User: The target is an ANTAR domain-containing protein from Myxococcia: MGASFESEPGRAGLSAGAGNEDGTPARAAGTASRPDYDRDLGVIEAITIVTRSCPNGGAIAVARQALEAIKTGGPEVLRQQAYFVLIAIRGWRGERARQVHRSLSRYLGLESDD

The starting antibody Fv, numbered sequentially along each chain, is: VH: QVQLQESGPGLVKPSETLSLTCTVSGGSDDDKYGFWGWIRQPPGKGLEWIGSIDPLGIALYNPSLKSRVTISVDTSKNQFSLKMNSMTAADTAVYYCAREDLPPDVDFDPVQLITAVYWGQGTLVTVSS VL: QSALTQPPSVSGAPGQRVAISCTGSSANFGAGNNIHWYQQLPRTAPKLLIYGNNKRESGVPDRFSGSQSGTSASLVITGLQPEDEADYFCQSFFVNPENSVFGTGTKVTVL

Computed backbone of the complex, before any changes:
């Protein structure tokens, strides 16, 4: 009985039907694509990435509380919770951190043109 | 160095509205990461937080005062303001404006570590007929 | 919502130790690391002294220390100096629900 990895395309594949460009299939083994740190993130996506990638336990806690508050309070609390997360990650450094910080700052209207 | 200065009337009649302004000078590039707050102190008594506002214009208020307090910000003038309706003698106090921010080197539970790091000199407001 | 409770006054001779308690509800203390202390010298604005229960603000001497256990926090001054004569306030801060609550204040008298 062969092992079937029942990947749920809908679960993993909010990115299903990716590019129709001519590219090497993602199923090629042994080489991972580097993340696109120049892409701006959606606000929920950015907060979620804090919970997964930030090394600071306090910032992770703020991000988790933000996601829960947004889940129960809806879009009305979104800007306030995004701002709390932005404050919490002020000391986070690295390419992922810059991407998240930029994305939240643009969403909130706090980014300078420089 | 951030400096804060309260301005407004020192005398308010009962039932009228208090209006105070805090002028901020010596700003910094980090002003987007914090709050601007109002705190009061009746003569000889303790401190009471009134409310705070962030650079987005989102205010947090003391629940016991919320029904009669409005805090606003005017970034073009480097000012934020307090309005408090229906003043009574119990509202006689020194009113402080403050900059509320994270102390240096804080990297956990950061929002609850926001503290009043810079204070204005305070202005006495007396409510008297 | 009630202020945090502090003793109205404590006193000590120079060089002695004084302790100031700050008590409240489980809601006031439940956020963790959220108790801060301010010193207010006569006729001046308050100044941040201790934050996050036990961390000293820059320039604060190490004779000031803070601690928290349960619904009680404490500020301890060792080696009491005449310039320590002031009012001292604790504060709890938490965001969900948003609130900031100060203590009732303690006057420290140096004998």
């Amino acid at each position: 009985m062969g092992a079937s990895f029942e990947s749920e395309p809908g679960r993993a594949g909010l990115s299903a039907g990716a590019g129709n460009e001519d590219g090497t299939p993602a199923r090629a083994a042994g080489t991972a694509s580097r993340p696109d740190y120049d892409r701006d993130l959606g606000v929920i996506e950015a907060i979620t990435i804090v919970t997964r990638s930030c090394p600071n336990g306090g910032a992770i806690a703020v991000a988790r509380q933000a996601l829960e508050a947004i889940k129960t309070g809806g879009p009305e609390v979104l800007r306030q919770q995004a701002y709390f997360v932005l404050i919490a990650i002020r000391g986070w450094r690295g390419e992922r951190a810059r991407q998240v910080h930029r994305s939240l700052s643009r969403y909130l209207g706090l980014e300078s043109d420089d | 160095q951030v400096q804060l200065q309260e301005s407004g009337p020192g005398l308010v009649k009962p039932s009228e509205t208090l209006s105070l302004t805090c002028t901020v000078s010596g700003g910094s590039d980090d002003d987007k990461y914090g709050f601007w707050g109002w705190i009061r102190q009746p003569p000889g008594k303790g401190l009471e937080w009134i409310g705070s506002i962030d650079p987005l214009g989102i205010a947090l208020y003391n629940p016991s005062l919320k029904s009669r307090v409005t805090i606003s910000v005017d970034t073009s003038k480097n000012q934020f303001s307090l309005k408090m309706n229906s003043m009574t003698a119990a509202d006689t106090a020194v009113y402080y404006c403050a900059r509320e921010d994270l102390p240096p080197d804080v990297d956990f539970d950061p929002v609850q570590l926001i503290t009043a790091v810079y204070w204005g000199q305070g202005t006495l407001v007396t409510v008297s007929s | 919502q009630s202020a945090l409770t502090q003793p109205p006054s404590v006193s000590g001779a120079p060089g002695q130790r004084v302790a100031i308690s700050c008590t409240g509800s489980s809601a006031n203390f439940g956020a963790g690391n959220n108790i801060h202390w301010y010193q207010q010298l006569p006729r001046t604005a308050p100044k941040l002294l201790i934050y996050g229960n036990n961390k000293r603000e820059s320039g604060v001497p190490d004779r000031f220390s803070g601690s928290q256990s349960g619904t009680s926090a404490s500020l301890v001054i060792t080696g009491l100096q005449p310039e320590d004569e002031a009012d001292y306030f604790c504060q709890s801060f938490f965001v969900n629900p948003e609130n900031s609550v100060f203590g009732t204040g303690t006057k420290v008298t140096v004998l």

All structures and binding effects here are predicted by computation rather than measured in a laboratory.

How does a mutant fare with aspartate in place of Tyr33, tyrosine in place of Phe35, leucine in place of Ile58 and histidine in place of Asp101, all in the heavy chain?

Expert: It ranks lower than the starting design, which remains the template, the best design so far. Heavy Tyr33 originally lies against target Leu86, Ile87 and Arg90 and hydrogen-bonds to target His101. Heavy Phe35 grazes target Tyr83, Phe84 and Ile87, heavy Ile58 meets target Gln80, and heavy Asp101 forms a salt bridge with target Arg90. Losing the Tyr33 ring or the charge pair could be costly, but the mutant cannot be placed reliably, and no single mutation can be blamed.

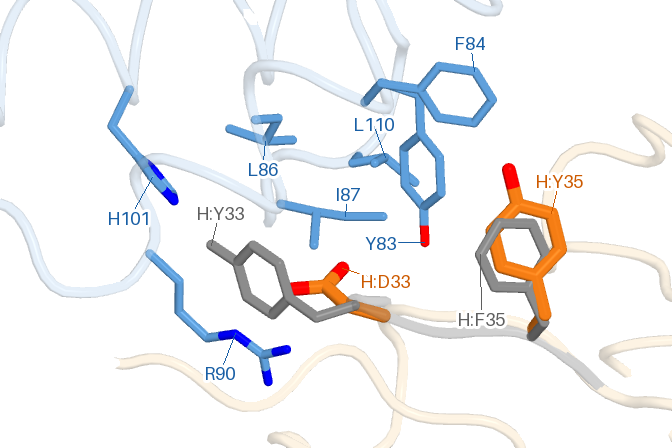
Heavy Asp33 and Tyr35 are overlaid on the template's pose near target Tyr83, Ile87 and His101, with old side chains gray, new ones orange and target residues blue. Each close-up shows one of several predicted models, with close polar atoms joined by dashes; a bond that most other predictions lack is treated as absent in the text.

User: What about heavy-chain isoleucine in place of Phe35, asparagine in place of Asp101, phenylalanine in place of Leu102 and tyrosine in place of Phe108?

Expert: This is a poorer predicted binder. In the template, heavy Asp101 and Leu102 both engage target Arg90, while heavy Phe108 just brushes target Asn56. Neutral asparagine cannot keep the salt bridge, which may contribute, though the new contacts are uncertain.

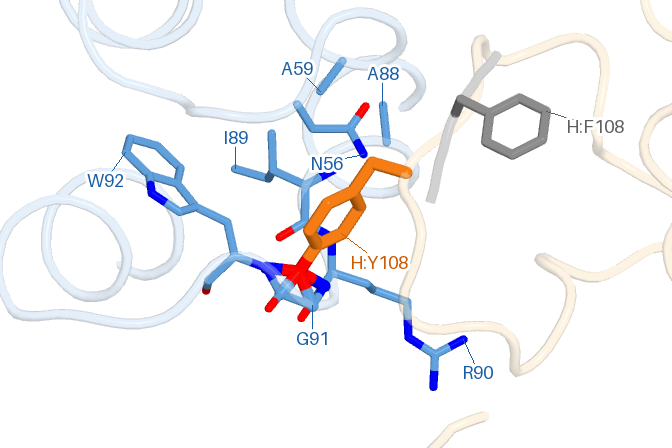
Tyrosine in place of heavy Phe108 is shown with target Asn56, Arg90 and Trp92.

User: And phenylalanine in place of heavy Tyr33, alone?

Expert: The mutation is predicted to be harmful. It keeps the ring but removes the hydroxyl, and with it the means to hydrogen-bond to target His101. That suggests the hydroxyl matters, although there is no dependable model of the mutant complex to confirm it.

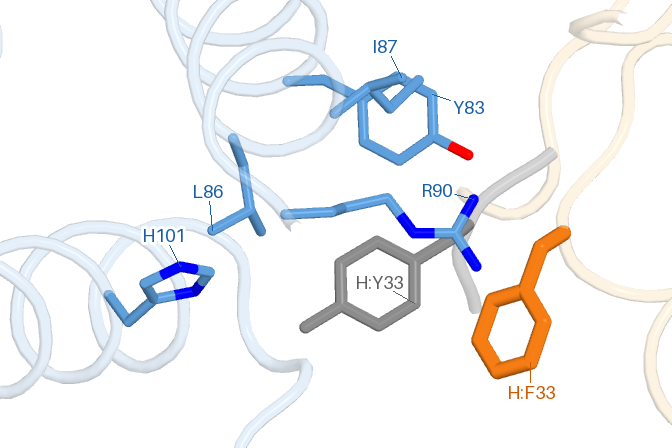
Phenylalanine in place of heavy Tyr33 appears with target Leu86, Ile87, Arg90 and His101.

User: What does arginine in place of heavy Leu56 do?

Expert: It is predicted to destabilize the complex. This CDR-H2 leucine nestles among target Tyr83, Leu108 and Leu110. Where arginine would settle is unclear, but a long, charged side chain probably suits that hydrophobic patch poorly.

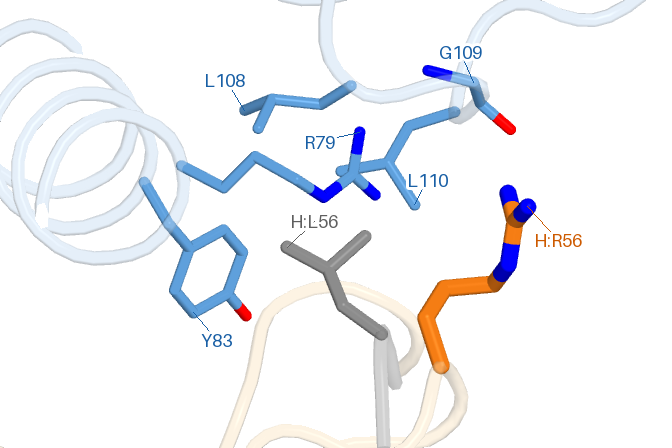
Arginine in place of heavy Leu56 is overlaid on the template's pose near target Arg79, Tyr83, Leu108 and Leu110.

User: How about leucine in place of heavy Phe35?

Expert: That ranks worse. The CDR-H1 phenylalanine only skims target Tyr83, Phe84 and Ile87, and the mutant's placement is uncertain, so the contacts explain little. The ring might help support its loop.

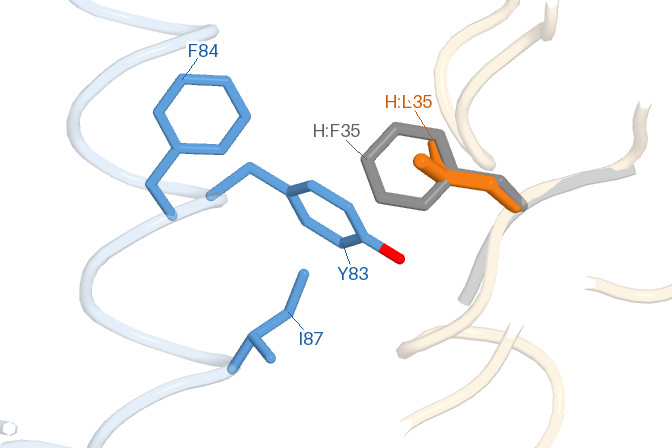
Leucine in place of heavy Phe35 is overlaid on the template's pose beside target Tyr83, Phe84 and Ile87.

User: And proline in place of heavy Gln112?

Expert: The mutant ranks lower. This CDR-H3 glutamine has no persistent contact with the target, and none can be assigned to the proline. Proline restricts the backbone and removes its amide hydrogen, so an altered loop shape is one possible cause.

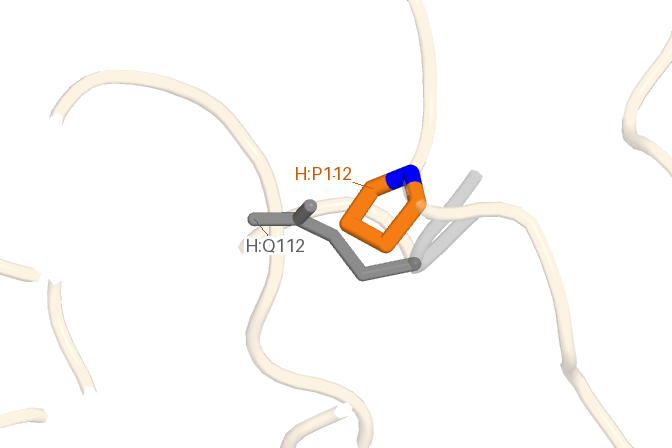
Proline in place of heavy Gln112 is shown with no target residue near enough to draw.

User: Suppose the heavy chain has tyrosine in place of Asp54, glycine in place of Leu60 and glutamine in place of Phe108, and the light chain has aspartate in place of Val95?

Expert: Together they are predicted to be harmful. Heavy Asp54 rests against target Tyr83 and light Val95 against target Phe84, while the other two make only glancing contacts. Crowding the first ring or putting a charge beside the second could hurt, but the mutant's binding arrangement is unresolved.

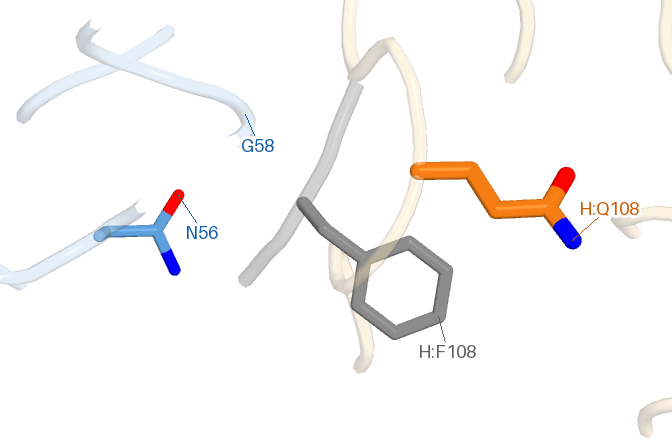
Glutamine in place of heavy Phe108 is overlaid on the template's pose near target Asn56 and Gly58.

User: What happens with serine in place of heavy Leu60?

Expert: It ranks higher and becomes the template. The CDR-H2 leucine scarcely reaches target Gln80, whereas serine hydrogen-bonds to it, and the antibody shifts on the target. A small hydroxyl-bearing side chain seems a better partner for that polar amide.

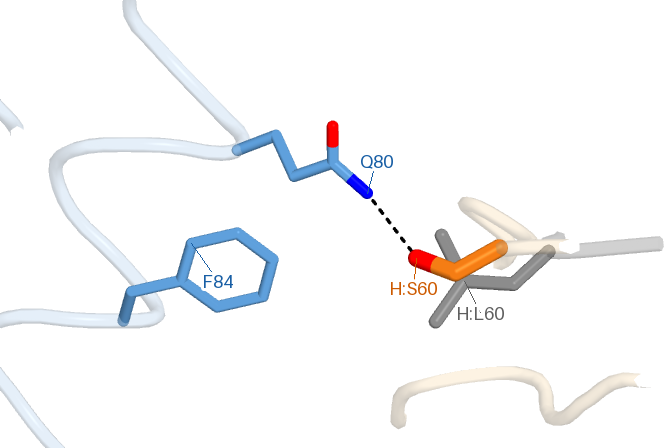
Serine in place of heavy Leu60 appears with target Gln80 and Phe84.

User: What about heavy-chain serine in place of Tyr33, serine in place of Pro55, threonine in place of Asp105 and glycine in place of Asp107?

Expert: This ranks far below the new template. Heavy Tyr33 supplies packing and the hydrogen bond to target His101, and heavy Pro55 leans on target Tyr83. Neither aspartate has a lasting target contact. The new interface is uncertain, but two small serines probably cannot cover the surface those rings do.

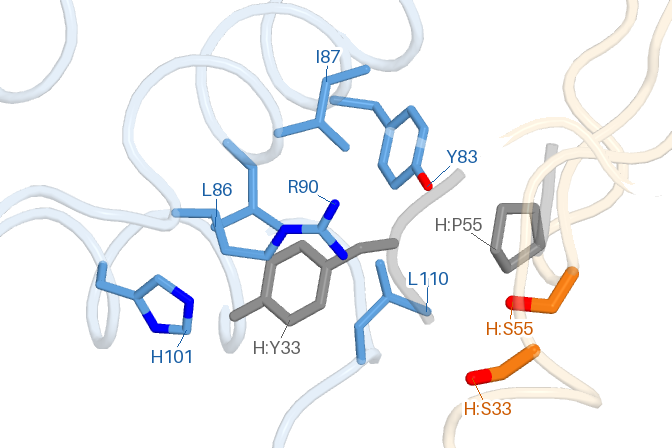
Serines in place of heavy Tyr33 and Pro55 are overlaid on the template's pose near target Tyr83, Ile87 and His101.

User: And proline in place of heavy Val111?

Expert: The mutation is predicted to stabilize the complex and is carried forward with heavy Ser60. Valine touches target Val62 and Ala88; proline keeps both and adds target Ile87, although heavy Phe35 loses its packing against target Phe84. A compact nonpolar ring plausibly fits this helical surface and may also steady CDR-H3.

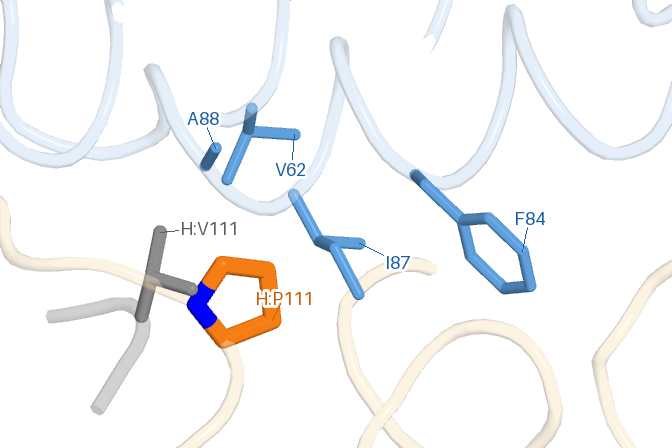
Proline in place of heavy Val111 is shown with target Val62, Phe84, Ile87 and Ala88.

User: How does the template respond to heavy-chain phenylalanine in place of Tyr33, leucine in place of Ile114 and phenylalanine in place of Ala116, plus serine in place of light Asn54?

Expert: The result is a far poorer predicted binder. Heavy Phe33 sits against target Tyr83, Leu86 and Ile87 but lacks the bond to target His101. The other mutated residues have little or no target contact before or after. As the antibody moves, heavy Asp101 loses its salt bridge and light Asn96 leaves target Phe84. Gains elsewhere, including heavy Phe35 against that same ring, apparently do not compensate.

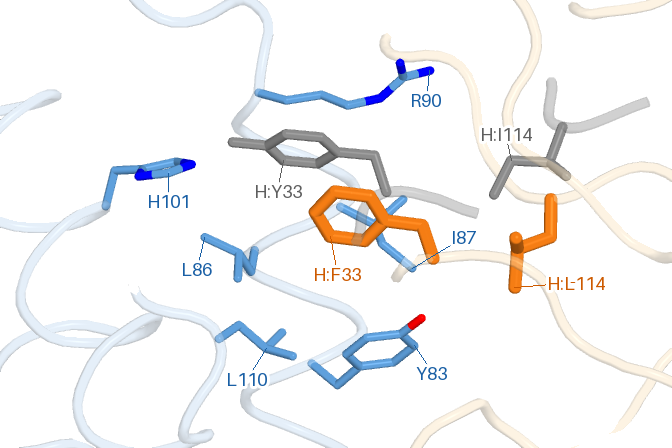
The new heavy Phe33 and Leu114 appear with target Tyr83, Ile87, Arg90 and His101.

User: What if the heavy chain takes phenylalanine in place of Tyr33, histidine in place of Asp54, glycine in place of Pro55 and arginine in place of Pro111?

Expert: That mutant ranks far worse. It gives up the hydroxyl that bonds to target His101, one proline resting on target Tyr83 and Leu110, and another on target Val62, Ile87 and Ala88. Several patches may suffer at once, but its own contacts cannot be read with confidence.

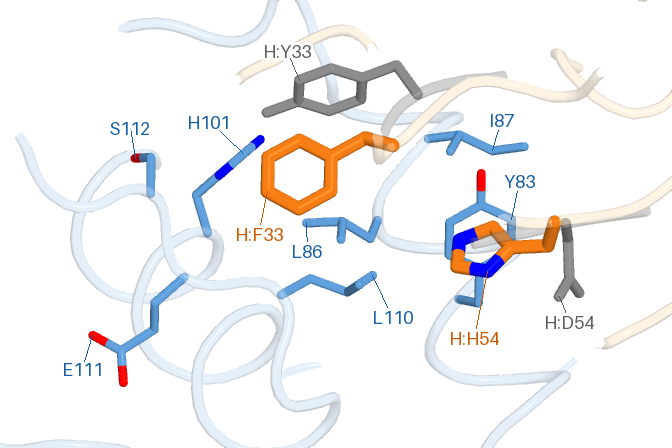
The new heavy Phe33 and His54 are overlaid on the template's pose near target Tyr83, His101 and Leu110.

User: And heavy-chain phenylalanine in place of Tyr33, lysine in place of Gly34, leucine in place of Phe35 and proline in place of Asp54?

Expert: The combination is predicted to destabilize the complex. Heavy Lys34 keeps glycine's backbone hydrogen bond to target Tyr83, and heavy Pro54 packs more closely on that ring than aspartate. However, heavy Phe33 loses target Arg90 and His101, and heavy Leu35 only grazes target Tyr83. The antibody repositions, gaining some contacts but breaking the salt bridge to target Arg90. The polar losses may outweigh the gains.

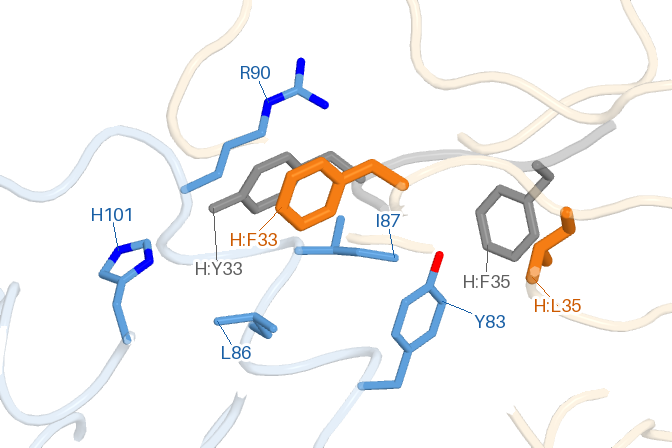
The new heavy Phe33 and Leu35 are shown with target Tyr83, Leu86, Ile87 and His101.

User: What about heavy-chain alanine in place of Leu102, lysine in place of Pro110 and threonine in place of Leu113, with proline in place of light Ala31?

Expert: This is a better predicted binder, and all four mutations enter the template. Where heavy Pro110 touches target Gly58, lysine instead makes a backbone hydrogen bond to target Asn56. Light Pro31 reaches target Ala61, a contact the alanine lacks. Heavy position 102 still only brushes target Arg90, and 113 still has no steady partner.

In the shifted complex, heavy Phe35 regains target Phe84 and heavy Ser60 bonds to target Gln80, a link that comes and goes between models. Heavy Pro111 trades target Ile87 for Gly58, and heavy Tyr33 loses packing on target His101 while keeping the hydrogen bond. The added contacts may explain the gain, but no mutation is tested alone.

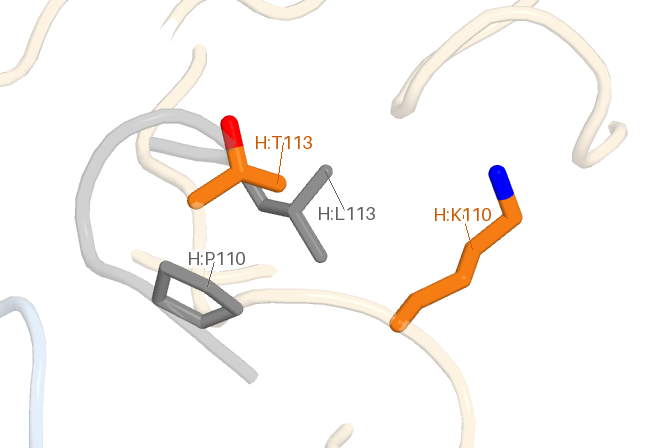
The new heavy Lys110 and Thr113 are shown with the previous binder overlaid on the new pose and no target residue near enough to draw.

User: What does histidine in place of heavy Asp54 do by itself?

Expert: It is predicted to be very harmful. In this template, aspartate lies against target Tyr83. The bulkier histidine might crowd that ring or disturb CDR-H2, though the mutant's position is too uncertain to tell.

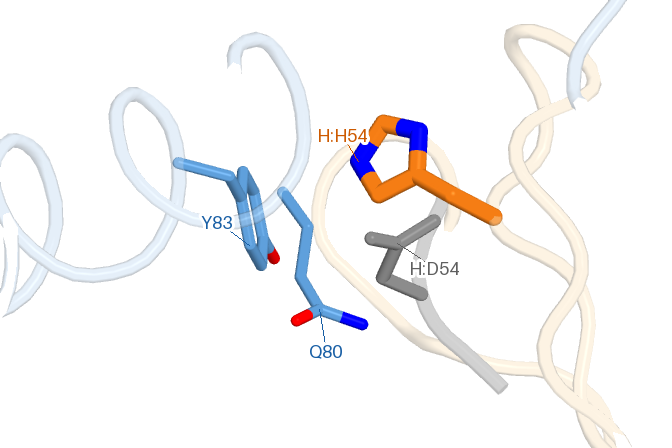
Histidine in place of heavy Asp54 appears with target Gln80 and Tyr83.

User: And serine in place of heavy Leu56?

Expert: It ranks far lower. Leucine fills the space among target Arg79, Tyr83, Leu108 and Leu110. Serine retains only faint contact with target Arg79 and Leu108, and the antibody shifts. Since arginine also ranks lower here, the site appears to need hydrophobic bulk.

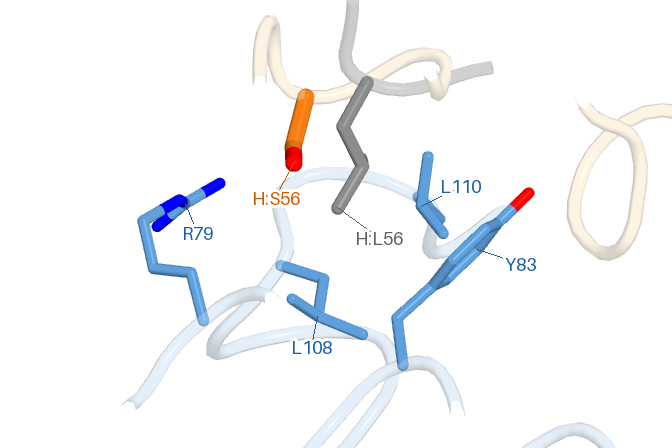
Serine in place of heavy Leu56 is shown with target Arg79, Tyr83, Leu108 and Leu110.

User: Which design comes out best overall?

Expert: The one carrying heavy Ser60, Ala102, Lys110, Pro111 and Thr113 with light Pro31. It ranks far better than the start, and its interface is predicted with moderate confidence. Its sequence is: VH: QVQLQESGPGLVKPSETLSLTCTVSGGSDDDKYGFWGWIRQPPGKGLEWIGSIDPLGIASYNPSLKSRVTISVDTSKNQFSLKMNSMTAADTAVYYCAREDAPPDVDFDKPQTITAVYWGQGTLVTVSS VL: QSALTQPPSVSGAPGQRVAISCTGSSANFGPGNNIHWYQQLPRTAPKLLIYGNNKRESGVPDRFSGSQSGTSASLVITGLQPEDEADYFCQSFFVNPENSVFGTGTKVTVL

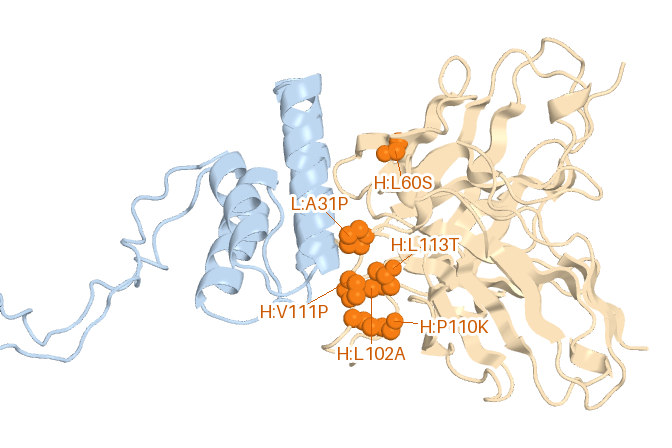
The whole final complex shows the target in pale blue, the binder in pale orange and side chains that differ from the start as orange spheres.

User: What does this target want from a binder?

Expert: The predictions favor nonpolar coverage of the target helix bearing Tyr83, Phe84, Leu86 and Ile87, with polar links around it. Single mutations support tyrosine at heavy 33, offering both a ring and a hydroxyl for target His101, along with phenylalanine at heavy 35, compact aspartate at heavy 54 and hydrophobic leucine at heavy 56. They also favor small, polar serine at heavy 60, facing target Gln80, and proline at heavy 111.

The evidence is less direct for an acid at heavy 101 opposite target Arg90, a nonpolar residue at light 95 against target Phe84, and heavy Lys110 and light Pro31, because these positions change only in combination. The predictions argue against removing the hydroxyl at heavy 33 or the ring at heavy 35, adding bulk at heavy 54, putting charged or small polar residues at heavy 56, and placing proline at heavy 112.